Mutating a minibinder against an Lrp/AsnC ligand-binding domain

The starting design was an 89-residue minibinder that laid three β-strands and a helix against its target, the Lrp/AsnC ligand binding domain-containing protein from Thiothrix sp. All the structures and effects on binding described here came from computational prediction, and none from an experiment.

Target sequence: MNCVFVQLRCKPGTTYAVADEIYERDIVSELYSTSGEFDLLLKIYIPHDEDIGKFLNERILDIPNIKRSLTTLTFKAF

Starting binder sequence: GEEMEIVGPLNVGNLLIVFEVPKGKEDEKPRFILGQNINSKPISKKTIERIMKLVEEELEKVKNVEDLTEEFKKELAEKILKILEEESQ

Backbone model:
Amino acid sequence: MNCVFVQLRCKPGTTYAVADEIYERDIVSELYSTSGEFDLLLKIYIPHDEDIGKFLNERILDIPNIKRSLTTLTFKAF
Amino acid sequence: GEEMEIVGPLNVGNLLIVFEVPKGKEDEKPRFILGQNINSKPISKKTIERIMKLVEEELEKVKNVEDLTEEFKKELAEKILKILEEESQ
């Protein structure tokens, strides 16, 4: 599994709705509210044989009211 | 696995550092996860290792979650940026 973080910026007043939809889809390991430039931090485990961009576009990034996303692939221990 | 809590993400350029503590072990040294924006230019393995070693060394100064202050994170970010600038030269 690849460990991936996704940071989301939501349209004003919609963050709880976006978070509820993510929760209902049951696809993230952890979901956190954040302050600053982003509103939500998602921790997601994605199978090695899946395309990360396609996985996220199909399961997360089609949710209404997401203004920005930033996807981070974690480094493995050497 | 073990349940974790995060202690605020730290964005440094195209890098993300997430500090974690196991639930119920907030009095222990936090762990960290380092990653890079998937759309950014790959950082060399040597530079990644330098940054990981730096973060490990700086975390030796941290006894528990309360030591992860905004000042600590800011100073760490500045040191990481210096390493990143050296790679671009």
């Amino acid at each position: 599994m690849n460990c991936v973080f996704v940071q989301l910026r939501c349209k004003p007043g919609t963050t709880y709705a976006v978070a509820d939809e993510i929760y209902e889809r049951d696809i993230v390991s952890e979901l956190y509210s954040t302050s600053g430039e982003f509103d939500l931090l998602l921790k997601i485990y994605i199978p090695h044989d899946e395309d990360i961009g396609k996985f996220l576009n199909e399961r997360i990034l089609d949710i209404p009211n997401i203004k920005r996303s930033l996807t981070t692939l974690t480094f493995k221990a050497f | 696995g073990e349940e974790m809590e995060i202690v605020g993400p730290l964005n440094v350029g195209n890098l993300l550092i997430v500090f974690e503590v196991p639930k119920g072990k907030e009095d222990e040294k936090p762990r960290f996860i380092l990653g890079q924006n998937i759309n950014s230019k790959p950082i060399s393995k040597k530079t990644i290792e330098r940054i990981m070693k730096l973060v490990e060394e700086e975390l030796e100064k941290v006894k528990n979650v309360e030591d992860l202050t905004e000042e600590f994170k800011k100073e760490l970010a500045e040191k990481i940026l210096k390493i990143l600038e050296e790679e671009s030269q």

The binder's third strand and the loop after it ran alongside the target's C-terminal stretch, with backbone hydrogen bonds from binder L34, Q36 and I38 to target F75, L73 and T71, respectively. Its first two strands covered the face of the target's sheet, including F5, Q7, Y32, L41 and K43, while its first helix lay against target F75 and F78. Each variant was made from the current lead, initially this design, and compared with it. Mutations always refer to the binder.

1. N11K replaced an asparagine in the first strand that hydrogen-bonded to target Q7. Predicted affinity was far lower, and the starting design remained the lead. The variant could not be placed on the target with confidence, so its contacts were unknown. A short amide can both donate and accept hydrogen bonds with a glutamine, whereas lysine can only donate, and its extra length and charge may have suited this spot poorly.

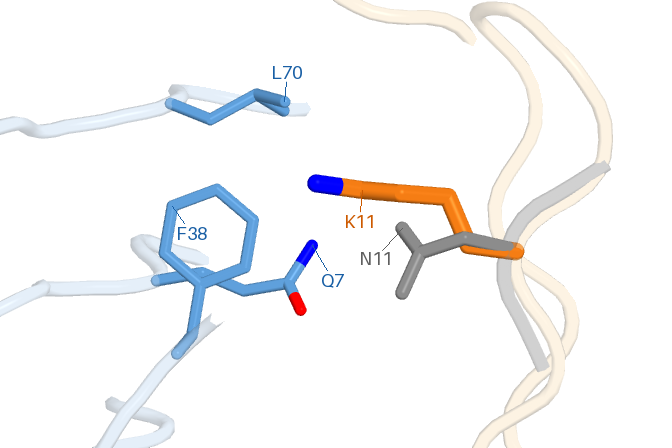
N11K, overlaid on the earlier design's pose near target Q7, F38 and L70, with the old side chain in gray, the new one in orange and target residues in blue. Dashes in these pictures mark polar contacts in a single prediction; the text goes by what most predictions agree on, which may be fewer bonds.

2. I6F and G35L were made together. In the first strand, I6 rested against target Y32, and in the third, G35 only grazed target T72, L73, T74 and F75. The pair was computed to be strongly unfavorable and was dropped. No reliable binding mode emerged. Both mutations added bulk, and a leucine in place of glycine could have pushed the paired strands apart, but crowding by the phenylalanine was also possible.

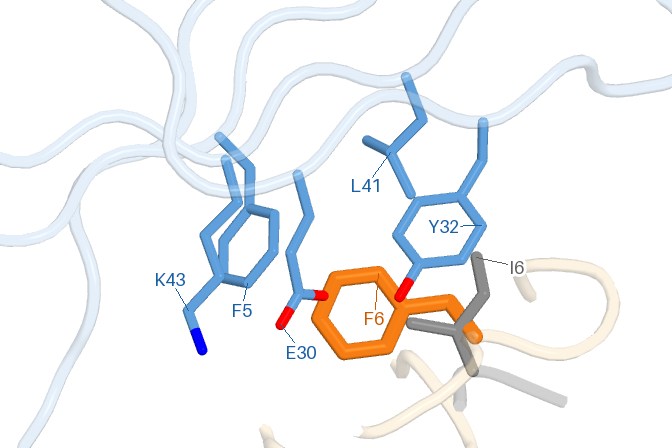
I6F, shown with target F5, E30, Y32, L41 and K43.

3. V55I lengthened a residue in the first helix that had no persistent contact with the target. Predicted affinity was essentially unchanged, and the mutation was not kept. The isoleucine did not engage the target either, which fitted a conservative substitution away from the interface.

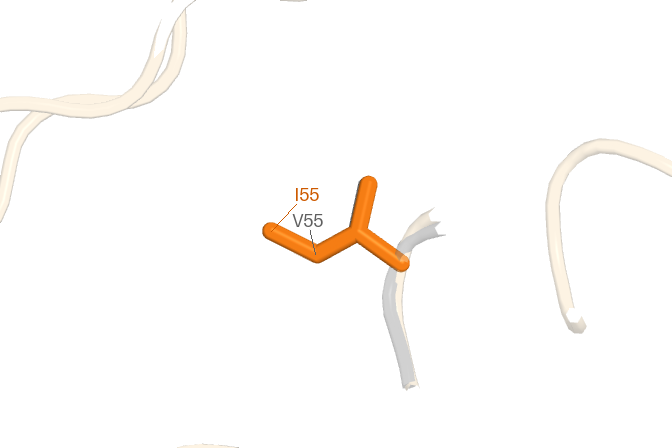
V55I, with no target residue near enough to be drawn.

4. F32H changed a third-strand residue that likewise made no lasting target contact. The predicted effect was positive, and this variant became the current lead. The histidine also stayed clear of the target, but binder I6 now packed against target L41. The smaller, more polar ring may have let the binder's sheet settle differently, although the contacts did not show how.

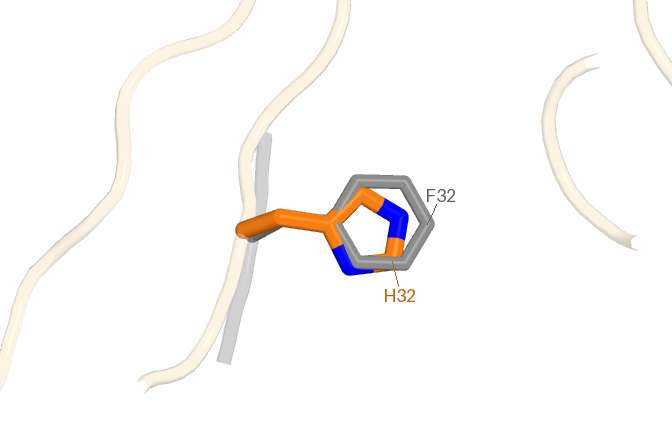
F32H, which has no target residue within drawing range.

5. P9H, V55I and A77K were combined. P9, in the first strand, lay against target T34 and L41, while V55 and A77, in the first and second helices, had no regular contact with the target. The combination was expected to hurt binding severely and was discarded, and the prediction gave no trustworthy pose. V55I had been neutral alone, so suspicion fell on the histidine at the interface or on the lysine, whose long, charged side chain might have disturbed the binder's own packing. This variant could not separate them.

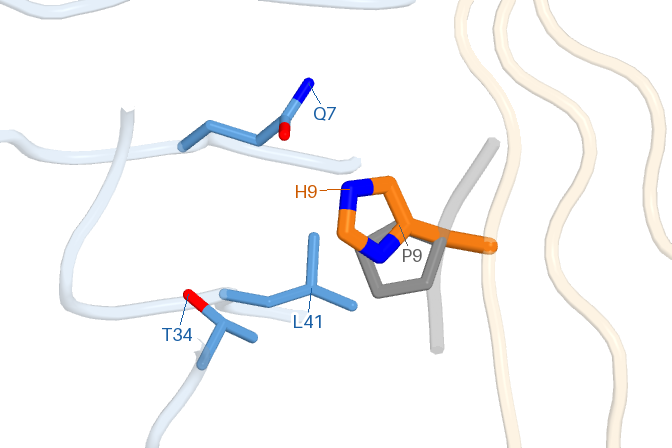
P9H, overlaid on the earlier design's pose beside target Q7, T34 and L41.

6. E49D shortened a glutamate in the first helix that, in the current lead, leaned on target F78. Predicted affinity stayed about level, so the lead was retained. The aspartate, with the same charge but one methylene fewer, no longer held against the ring. That particular contact apparently contributed little.

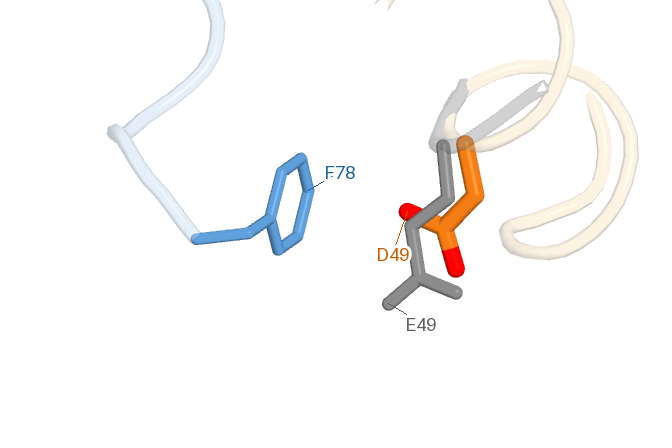
E49D and target F78.

7. E49K reversed the charge of that same residue against target F78, and was paired with I80V in the second helix, where the isoleucine had no stable target contact. Together they were computed to be favorable, and both were carried forward. K49 still packed on F78, and V80 remained off the interface. Lysine can lay its methylenes along an aromatic ring and may add a cation–π interaction, but the gain could equally have come from the valine adjusting the binder's interior.

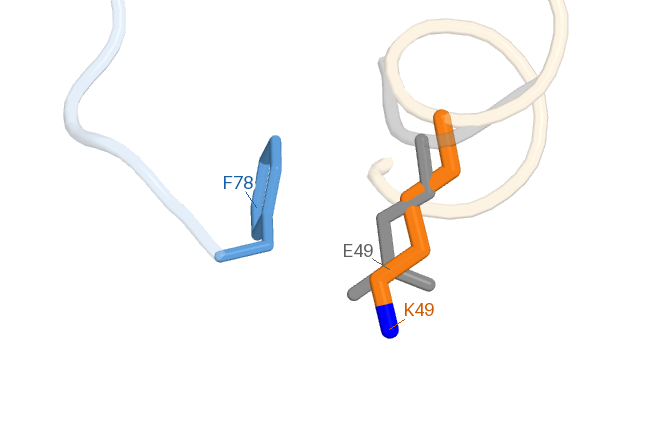
E49K next to target F78.

8. V18Y put a large aromatic residue in the second strand, where the valine packed against target F5. The predicted effect was sharply negative, and the valine stayed. The complex could no longer be modelled with confidence. Target F5 was also touched by binder L16 and I33, so a compact valine probably fitted a space too tight for a tyrosine ring and its hydroxyl.

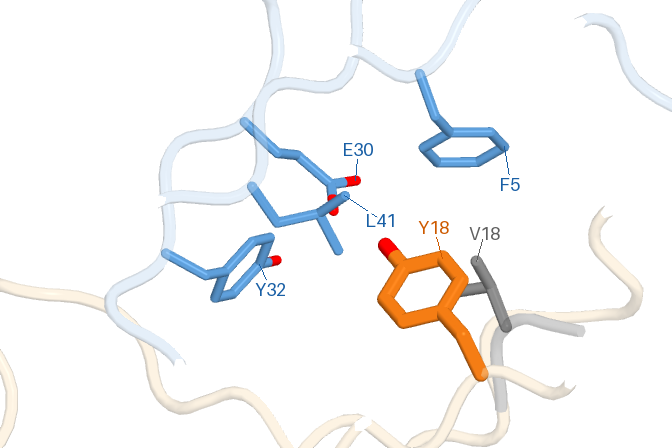
V18Y among target F5, E30, Y32 and L41.

9. M4V altered a first-strand residue that had a backbone hydrogen bond to target Y32 in the current lead. Predicted affinity was lower, and the variant was set aside. The valine preserved that bond, as a main-chain interaction readily allows, so the contacts offered no explanation for the loss.

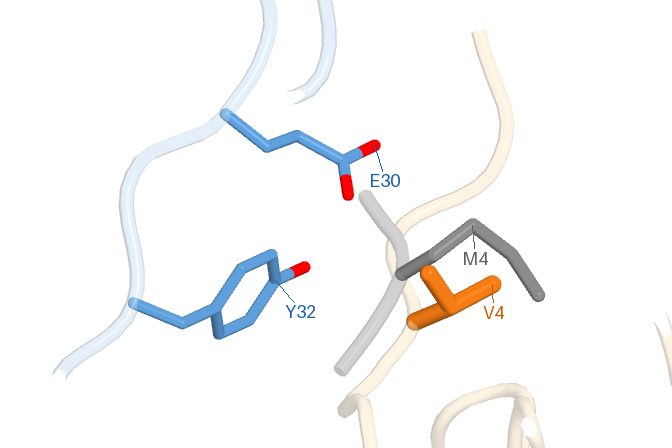
M4V with target E30 and Y32.

10. L16F and E20F introduced phenylalanines along the second strand. L16 had packed on target F5, Q7 and T72, while E20 formed a salt bridge with target K43 and sat close to the like charge of target E30. This variant was expected to hurt binding greatly and was not pursued. It had no dependable pose. The ring at position 16 may have overfilled its site, and the one at position 20 could not replace the ion pair, so either might have been responsible.

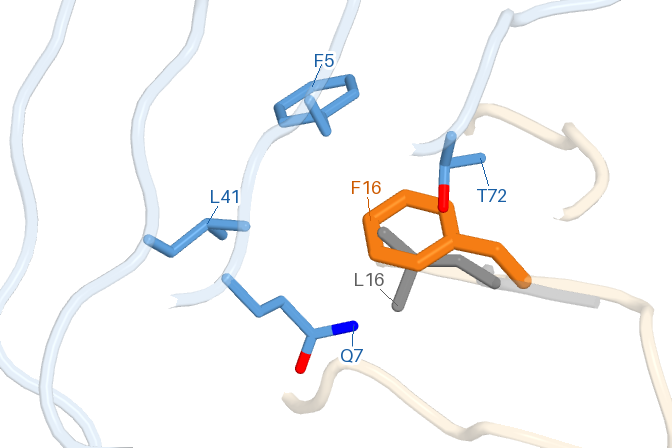
L16F, surrounded by target F5, Q7, L41 and T72.

11. E20S changed that glutamate alone, removing the charge that lay between target K43 and E30. The mutation was computed to be highly unfavorable, and E20 was retained. The small, neutral serine made no sustained contact with the target. The attraction to K43 seemed to outweigh any repulsion from E30, and losing it could have been enough to account for the previous variant as well.

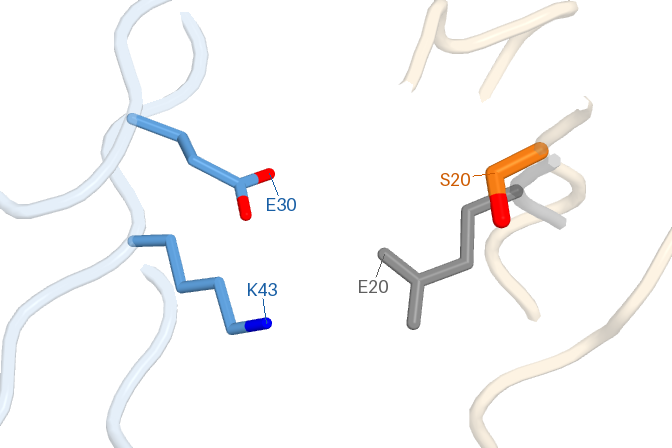
E20S alongside target E30 and K43.

12. I38L and K49M came next. I38, in the loop after the third strand, shared a backbone hydrogen bond with target T71 and packed on T71 and L73, while K49 lay on target F78. Predicted affinity fell, and neither mutation was kept. The leucine held on to T71 but lost L73, and the methionine came away from F78. Elsewhere, binder N37 gained a hydrogen bond to target T72, and binder L15 lost its packing on target F75. Isoleucine's β-branched shape may have fitted better beside L73, particularly since losing F78 had cost little in E49D, but the two mutations were not tested separately.

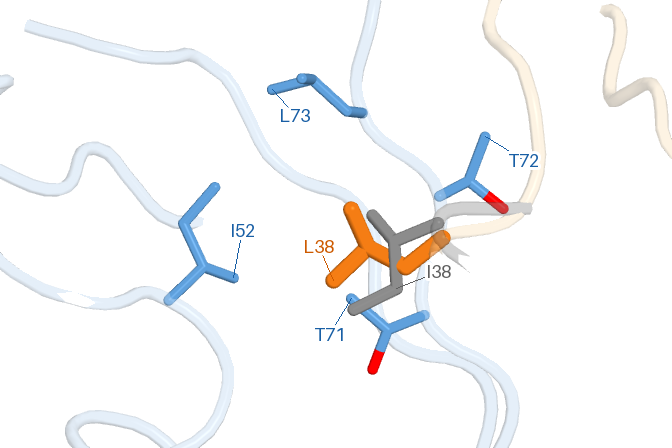
I38L with target I52, T71, T72 and L73.

13. P9H was combined this time with N39D and I43V. The proline packed on target T34 and L41, and the other two positions lay in a loop without consistent target contact. The set was expected to help, and it became the current lead. H9 touched the same target residues as the proline, while D39 and V43 stayed off the interface. Binder M4 lost its backbone bond to target Y32 and binder L15 its contact with target F75, so the contacts did not account for the gain, and no single mutation could be credited. Histidine evidently could fit at position 9, which made A77K the likelier cause of the loss in variant 5, though the backgrounds differed.

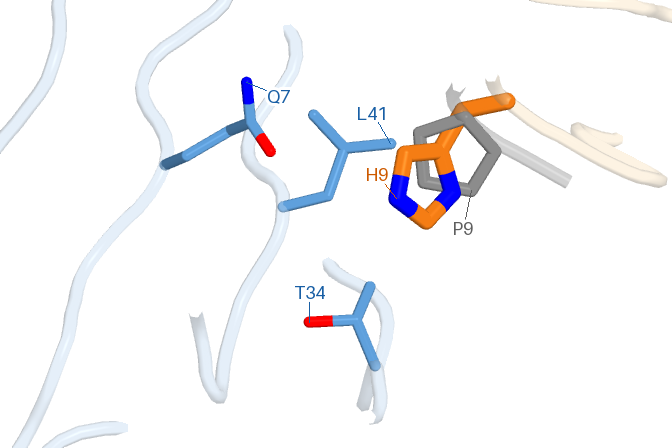
P9H beside target Q7, T34 and L41.

14. I48F enlarged a residue of the first helix that touched both F75 and F78 of the target. Predicted affinity dropped steeply, and the lead was unchanged. The phenylalanine kept F75 but lost F78, and binder L34 also stopped packing on F75. A rigid ring probably could not nestle between the target's aromatics as isoleucine did, and may have disturbed the neighboring packing.

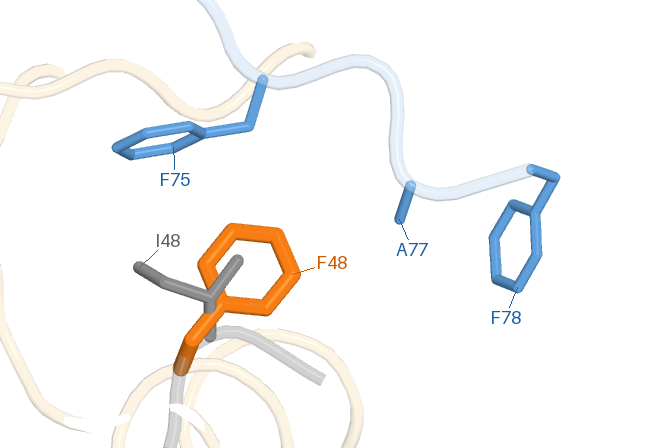
I48F near target F75, A77 and F78.

15. K45E reversed a charge in the first helix, at a lysine with no steady hold on the target. The predicted effect was positive, and the glutamate was carried forward. E45 now packed against target F78, adding to the helix's coverage of that ring. A negative charge near the start of a helix also tends to stabilize it, and this one may have paired with binder K49 a turn away.

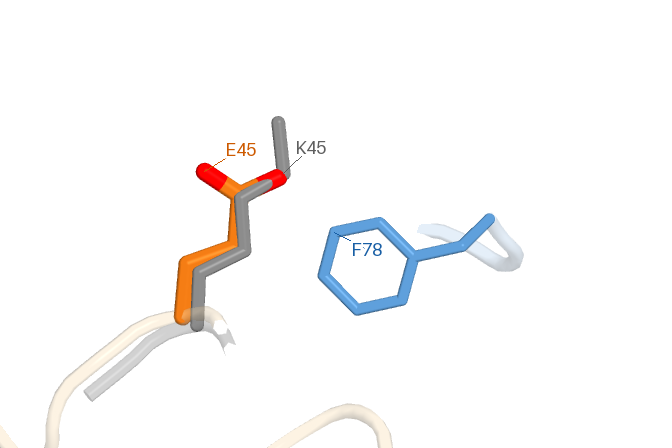
K45E and target F78.

16. E45L swapped that glutamate on target F78 for a hydrophobic residue. It was computed to be unfavorable, so E45 stayed. The leucine still touched F78, but binder M52 lost its packing on target F75. Contact with the ring was apparently not sufficient, and the glutamate's charge or shape may have helped to seat the helix.

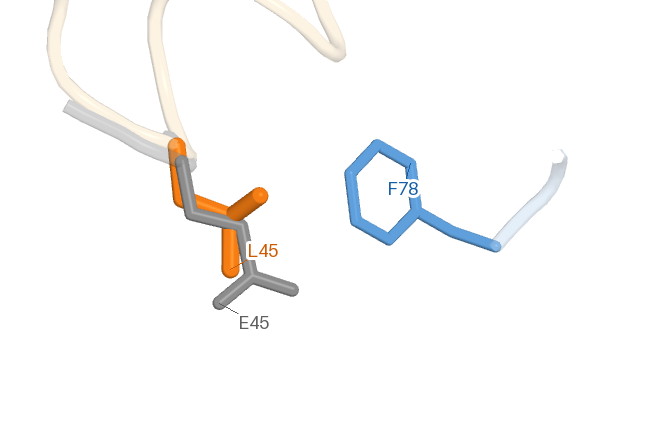
E45L against target F78.

The best design overall was variant 15, which carried P9H, F32H, N39D, I43V, K45E, E49K and I80V. Its interface was modelled with confidence, and its predicted affinity was far higher than that of the starting design.

Final binder sequence: GEEMEIVGHLNVGNLLIVFEVPKGKEDEKPRHILGQNIDSKPVSEKTIKRIMKLVEEELEKVKNVEDLTEEFKKELAEKVLKILEEESQ

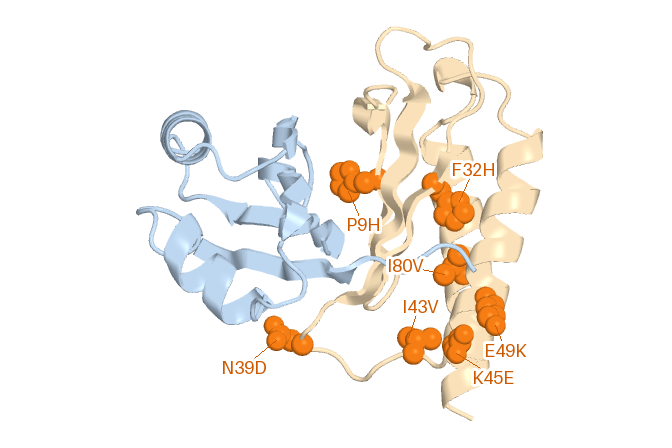
The whole final complex, with the target in pale blue, the binder in pale orange and the side chains that differ from the start as orange spheres.

For this target, the predictions favored a binder that paired its backbone with target T71, L73 and F75 through positions 38, 36 and 34. Over the target's sheet, they favored compact aliphatic side chains: V18, L16 and I33 around target F5, and I6 against target Y32 and L41. The polar partners they preferred were an asparagine at position 11 for target Q7 and an acid at position 20 for target K43. Position 9 accommodated either proline or histidine.

Toward the target's C-terminus, the predictions favored isoleucine at position 38 against target L73, and a helix presenting I48 and M52 to target F75 and F78, flanked by the long, charged side chains of E45 and K49. They argued against aromatic rings at positions 18 and 48, lysine at 11, loss of the acid at 20, leucine at 45 and valine at 4. Added bulk at 6, 16 and 35, and lysine at 77, were also suspect, although each was tried only alongside other mutations.